Q: The target is a HEPN domain-containing protein from Pedobacter: MIFSKEKVKLQKISASLAAIQLFNQVSLLVLNDGFVEYAKIIRVLFKMKPNVFANLYNYDLAEIRSHKRAVKEDFADETQQRNFILYKDAVMHAIESANEYITDYTEF
The starting design is a 79-residue minibinder: SITDEIYDILNATNDLLKGYESEEFYKFIEYIGELYEALEELENSDDDDDSEEMEESLLKFAKKAYKEAERLVEEAENQ

The two are predicted to dock like this:
Amino acid sequence: MIFSKEKVKLQKISASLAAIQLFNQVSLLVLNDGFVEYAKIIRVLFKMKPNVFANLYNYDLAEIRSHKRAVKEDFADETQQRNFILYKDAVMHAIESANEYITDYTEF
Amino acid sequence: SITDEIYDILNATNDLLKGYESEEFYKFIEYIGELYEALEELENSDDDDDSEEMEESLLKFAKKAYKEAERLVEEAENQ
Repeated sequence: MIFSKEKVKLQKISASLAAIQLFNQVSLLVLNDGFVEYAKIIRVLFKMKPNVFANLYNYDLAEIRSHKRAVKEDFADETQQRNFILYKDAVMHAIESANEYITDYTEF
Repeated sequence: SITDEIYDILNATNDLLKGYESEEFYKFIEYIGELYEALEELENSDDDDDSEEMEESLLKFAKKAYKEAERLVEEAENQ
């Protein structure tokens, strides 16, 4: 199945991010690394099928970048804890959306 | 900041291009993505002597990209 390797990678990223419970230096590194790996996967998908994955490549990545920029490294601050949760949720939602795009494309 | 301004311009450029699906627009969307990546690499660099020069260059490219996106959309809507 085309893109099956990318789908597996996306699922692994989602699992590692779902395990995050606290906002701290380690979990922020994990989330940032997960986003970088997600972005690499989306670039591959877009280059292979730009008409299918353009929204993921451009609009969804831009939204996640906005959430990432909002997070400041003040781990005890409740606003920053909320910003971290929004960033994490944005990445995980984007992974779910990317899996839906792959499923829709490969079933036809 | 200059980097915030660059992000704002690239986001606005993205918004102009939303909904267009020709090969010309996809090639331009790829270029916009490369500008985002360059900006992210710049932000991850702590002690680059060229960072101000790179910021000014990316700002110029972002402004040109926005104007080109406006022109592409206008041409598409007039044809």
How does it sit?

A: The binder's second helix runs along a helical surface of the target, with glutamates meeting target Arg43, Lys47 and Arg65, and Ile29 resting against target Phe46, Tyr57 and Asn58. Its first helix and the following loop reach target Asn58, Tyr59 and Arg69. All structures and binding effects here are computed, with none tested experimentally.

Q: Binder Glu34 forms a salt bridge with target Arg43. What's Glu34→Met likely to do to binding?

A: Likely diminish it. The variant has no reliable pose, perhaps because neutral methionine cannot pair with arginine's charge.

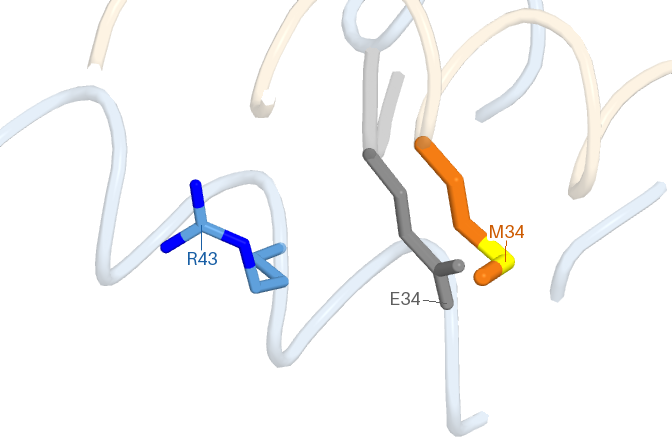
Glu34→Met beside target Arg43, with the old side chain gray, the new one orange and target residues blue. These views use one predicted model apiece and draw its polar contacts as dashes; the text goes by what most predictions agree on, which may be fewer bonds.

Q: Binder Tyr7 lies against target Arg69, and binder Tyr36 against target Arg65. Do Tyr7→Phe and Tyr36→Asn together make a better or worse binder?

A: A far worse one, by prediction, with no dependable placement. Losing either Tyr7's hydroxyl or Tyr36's ring could be responsible.

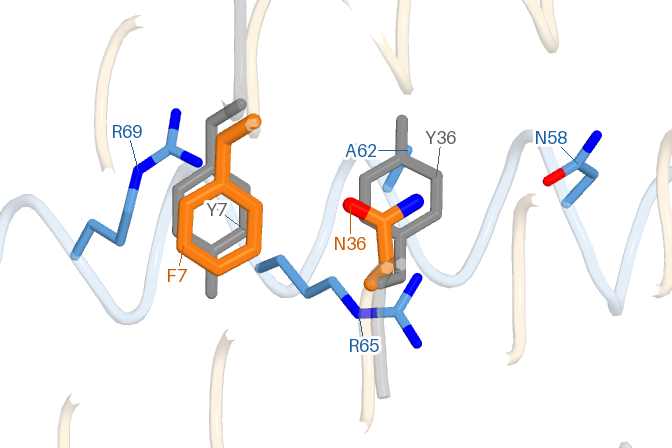
Tyr7→Phe and Tyr36→Asn laid onto the earlier pose, with target Asn58, Ala62, Arg65 and Arg69.

Q: In the binder's loop, Lys18 leans on target Tyr59. Where does Lys18→Arg land relative to the baseline?

A: About on par in the predictions. Arginine keeps that contact and adds a backbone hydrogen bond to Tyr59, but one long, positive side chain seems much like another here.

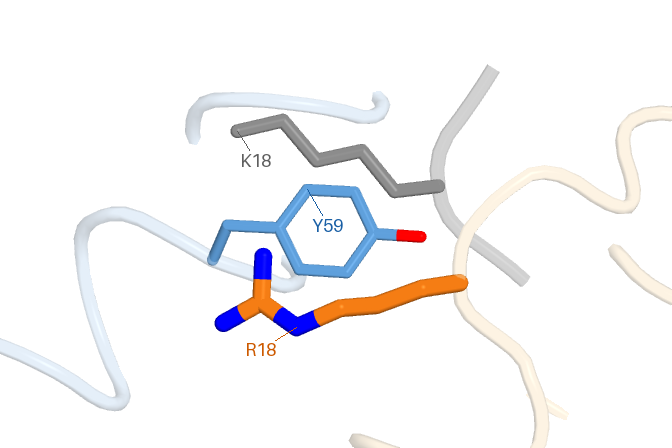
Lys18→Arg beside target Tyr59.

Q: Binder Ile29 touches target Phe46, Tyr57 and Asn58, while binder Glu30 bridges to target Arg43 and Lys47. Could Ile29→Met with Glu30→Trp cost some grip?

A: No, the predicted grip tightens greatly, and both edits enter the baseline. Met29 keeps isoleucine's partners. Trp30 trades the salt bridges for packing against target Arg43, Phe46, Lys47 and Tyr57, plus a backbone hydrogen bond to Tyr57. Better coverage of this aromatic patch may help, though neither edit can be credited alone.

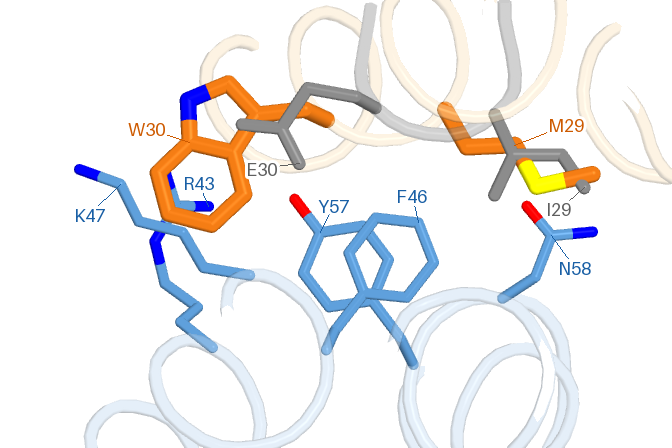
Ile29→Met and Glu30→Trp with target Arg43, Phe46, Lys47, Tyr57 and Asn58.

Q: Binder Glu37 lies along target Arg43 and pairs with its charge. How does Glu37→Gln look for binding?

A: Poor; modelled binding deteriorates. Glutamine still touches Arg43 and hydrogen-bonds to it, which suggests the missing charge matters.

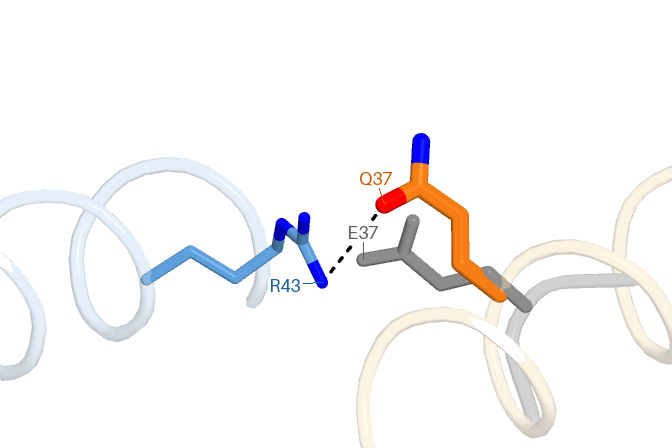
Glu37→Gln beside target Arg43.

Q: Binder Thr3, in the first helix, only grazes target Arg69. Any binding penalty from Thr3→Val?

A: None predicted, and no bonus either. Valine makes no lasting contact, and binder Tyr7 loses its hold on target Arg65 and Ser66. Position 3 seems peripheral.

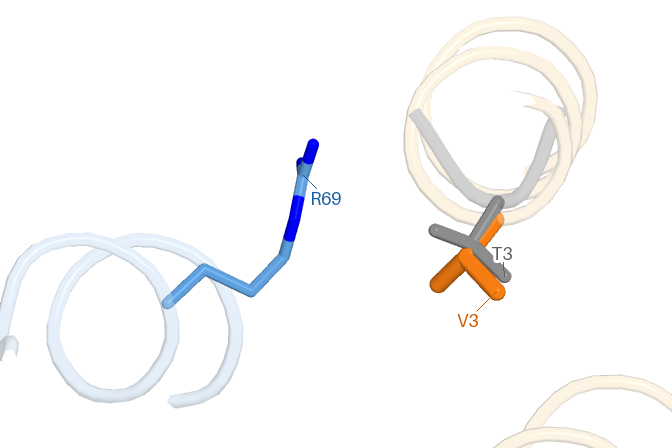
Thr3→Val near target Arg69.

Q: Binder Lys18 still rests on target Tyr59. What's Lys18→Arg likely to do on the current baseline?

A: Likely nothing. Arginine simply takes over the same contact, apparently offering no advantage.

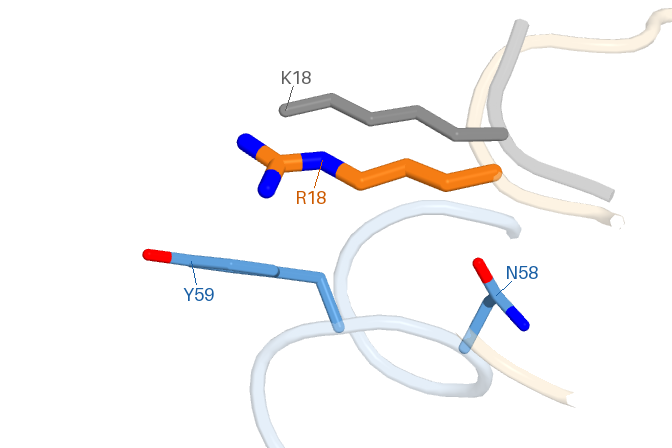
Lys18→Arg with target Asn58 and Tyr59.

Q: Binder Met29 nestles against target Phe46, Tyr57 and Asn58. Does Met29→Phe make a better or worse binder?

A: A worse one, the predictions say. Phenylalanine keeps Phe46 and Asn58 but loses Tyr57. A rigid ring may fit this spot less well than a flexible chain.

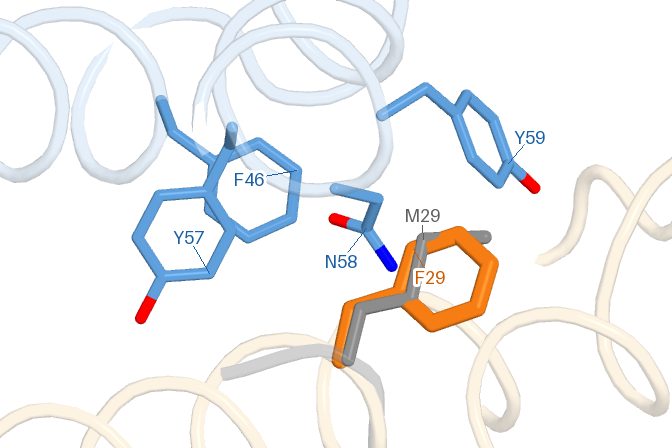
Met29→Phe with target Phe46, Tyr57, Asn58 and Tyr59.

Q: Where does Lys18→Met, replacing the binder lysine on target Tyr59, land relative to the baseline?

A: Above it by prediction, so it is carried forward. Methionine lies against both target Asn58 and Tyr59, where an uncharged, slender chain probably settles more easily. Other contacts shift too: binder Tyr7 exchanges target Arg65 and Ser66 for a hydrogen bond to Lys68, and binder Asp8 gains a salt bridge with target Arg69.

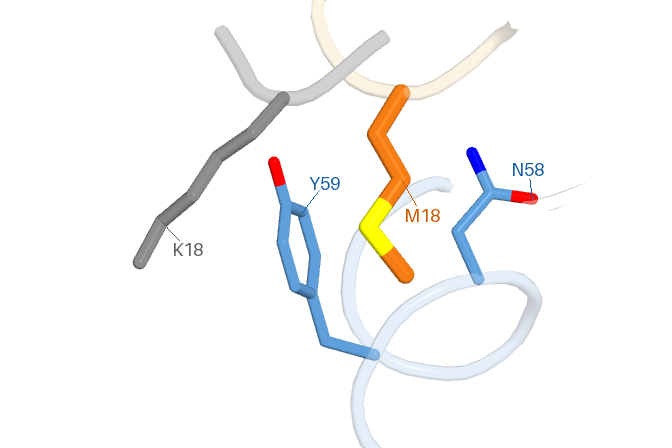
Lys18→Met with target Asn58 and Tyr59.

Q: Binder Met18 now spans target Asn58 and Tyr59. Could Met18→Phe cost some grip?

A: Yes, the computed grip loosens sharply. The ring touches only Tyr59, and the new links from binder Tyr7 and Asp8 disappear. Hydrophobicity alone seems insufficient here without the right shape.

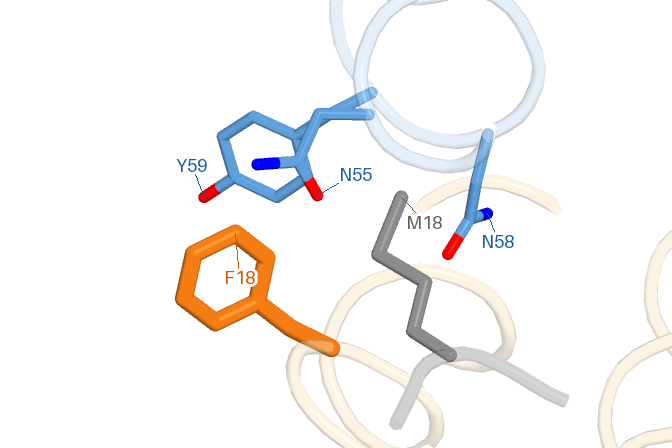
Met18→Phe with target Asn55, Asn58 and Tyr59.

Q: Binder Glu34 both touches and bridges to target Arg43, and binder Asn44 hydrogen-bonds to target Asp33. How do Glu34→Asp and Asn44→Asp look together?

A: Very poor; predicted binding falls steeply. Asp34 keeps the bridge but loses the packing, while Asp44 leaves Asp33 for a bridge with target Lys68. Shorter reach at 34 or repulsion from target Asp33 could each contribute.

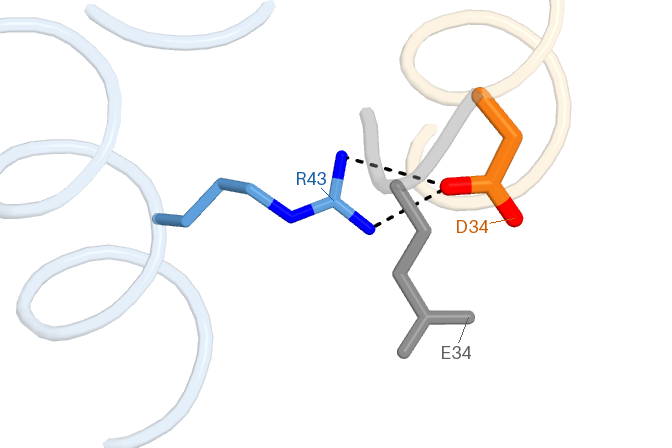
Glu34→Asp beside target Arg43.

Q: Binder Asn14, in the first helix, hydrogen-bonds to the backbone of target Asn58. Any penalty from Asn14→Met?

A: None; it's a predicted bonus, and joins the baseline. Methionine gives up the hydrogen bond and settles against target Tyr57. Covering that ring is plausibly worth more than the polar link.

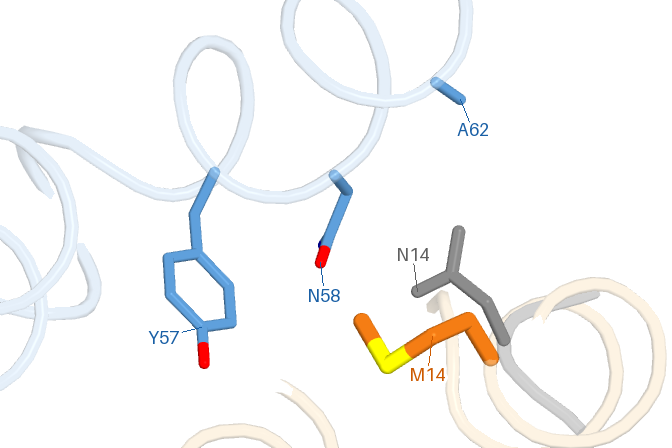
Asn14→Met with target Tyr57, Asn58 and Ala62.

Q: Binder Glu40 forms salt bridges with target Arg65 and Lys68. What's Glu40→Gln likely to do to binding?

A: Likely diminish it severely, and the pose becomes uncertain. Glutamine is nearly the same shape, so the negative charge is probably what these basic neighbors need.

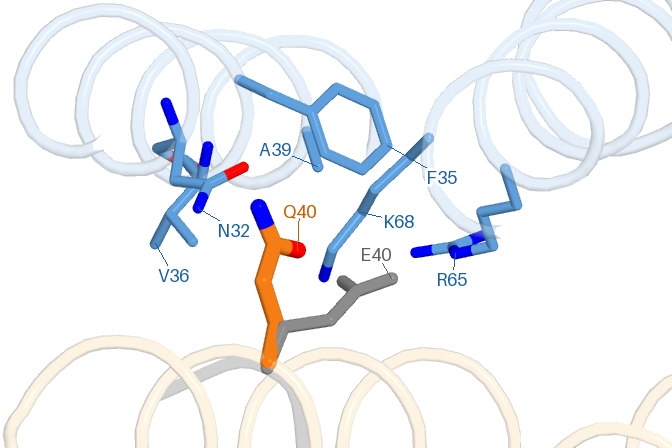
Glu40→Gln laid onto the earlier pose, with target Asn32, Phe35, Val36, Ala39, Arg65 and Lys68.

Q: Binder Asp8 pairs with target Arg69. Does Asp8→Gly make a better or worse binder?

A: A much worse one, as modelled. Glycine holds no steady contact, and binder Glu40 loses its bridge to target Lys68. Besides removing a charge, glycine may destabilize the first helix.

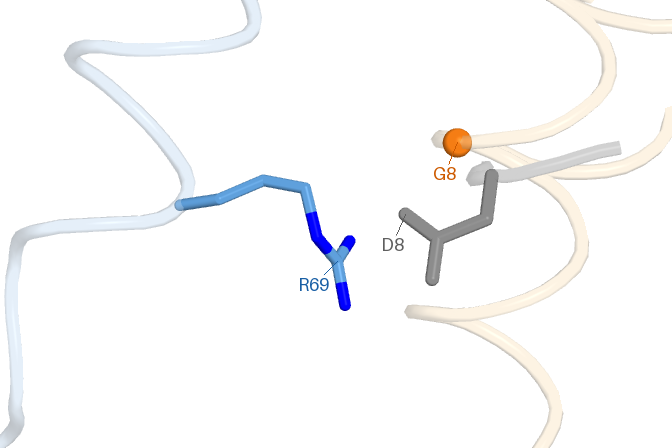
Asp8→Gly near target Arg69.

Q: Binder Glu37 touches target Lys40 and bridges to Arg43. Where does Glu37→Tyr land relative to the baseline?

A: Far below it in the predictions. Tyrosine lies against Arg43 without a salt bridge, and binder Asp8's pairing with target Arg69 also goes. As with glutamine, a neutral residue seems a poor substitute.

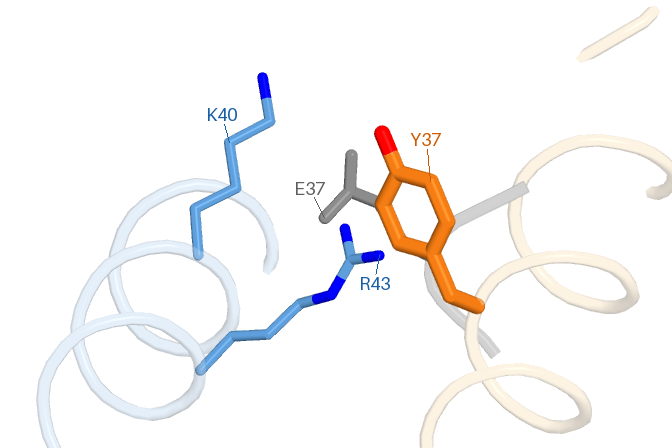
Glu37→Tyr with target Lys40 and Arg43.

Q: Binder Glu34 still lies against target Arg43, their charges paired. Could Glu34→Trp cost some grip?

A: Yes, the expected grip loosens greatly. Tryptophan touches Arg43 but cannot bridge to it, and binder Tyr7 and Glu40 lose their bonds to target Lys68. Bulk apparently cannot replace the charge.

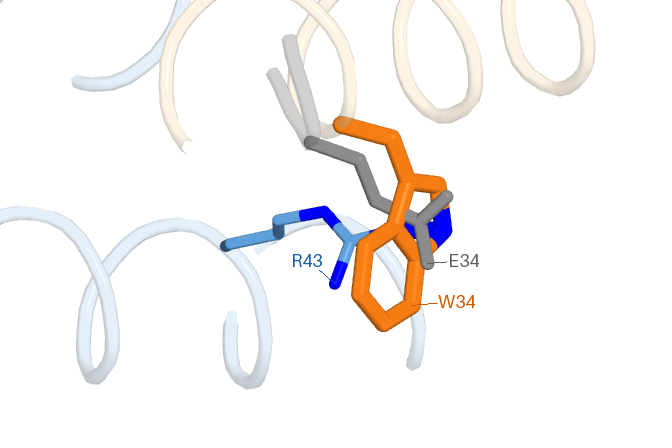
Glu34→Trp beside target Arg43.

Q: Binder Asn44 hydrogen-bonds to target Asp33. How does Asn44→His look for binding?

A: Poor; computed binding deteriorates. Histidine rests against target Asn32 instead, and that contact probably does not repay the lost hydrogen bond.

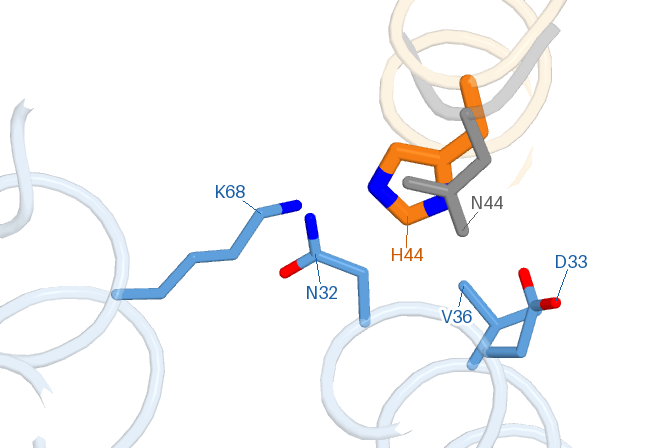
Asn44→His with target Asn32, Asp33, Val36 and Lys68.

Q: Binder Trp30 covers target Arg43, Phe46 and Lys47, with hydrogen bonds involving backbone to Arg43 and Tyr57. Any penalty from Trp30→Asp?

A: None predicted, and no bonus either, so Trp30 stays. Aspartate bridges to Arg43 and touches Lys47. Charge pairing may offset the lost packing, which cautions against crediting tryptophan for the earlier gain.

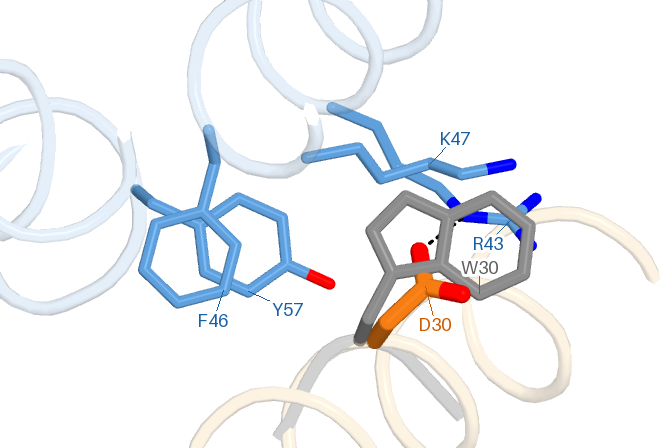
Trp30→Asp with target Arg43, Phe46, Lys47 and Tyr57.

Q: Which design comes out best overall?

A: The one carrying Asn14→Met, Lys18→Met, Ile29→Met and Glu30→Trp. It is predicted to bind far better than the start, with a confidently modelled interface.

Its sequence is: SITDEIYDILNATMDLLMGYESEEFYKFMWYIGELYEALEELENSDDDDDSEEMEESLLKFAKKAYKEAERLVEEAENQ

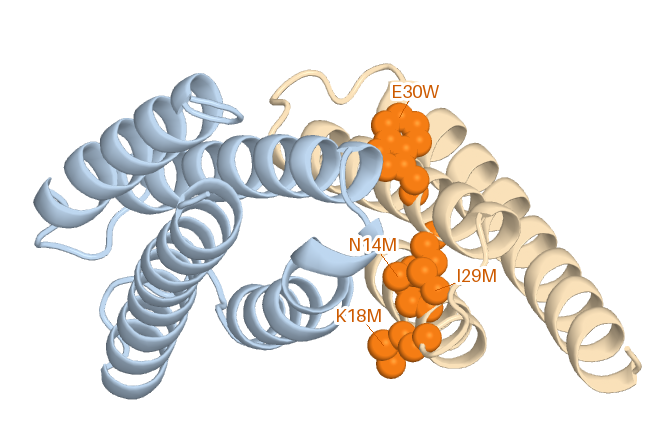
The final complex, with the target pale blue, the binder pale orange and side chains that differ from the start as orange spheres.

Q: What does this target want from a binder?

A: The predictions favor acidic side chains facing its basic residues: binder Glu34 and Glu37 at target Arg43, binder Glu40 at target Arg65 and Lys68, and binder Asp8 at target Arg69. Around target Phe46, Tyr57, Asn58 and Tyr59, they favor flexible hydrophobic chains, with methionine at binder positions 14, 18 and 29, though the evidence at 29 is less direct.

Binder position 30 accepts tryptophan or aspartate, and position 44 does best as asparagine, hydrogen-bonded to target Asp33. Binder Tyr7 and Tyr36 are worth keeping, although they were only changed together. The predictions argue against neutralizing those key acids or putting phenylalanine at 18 or 29.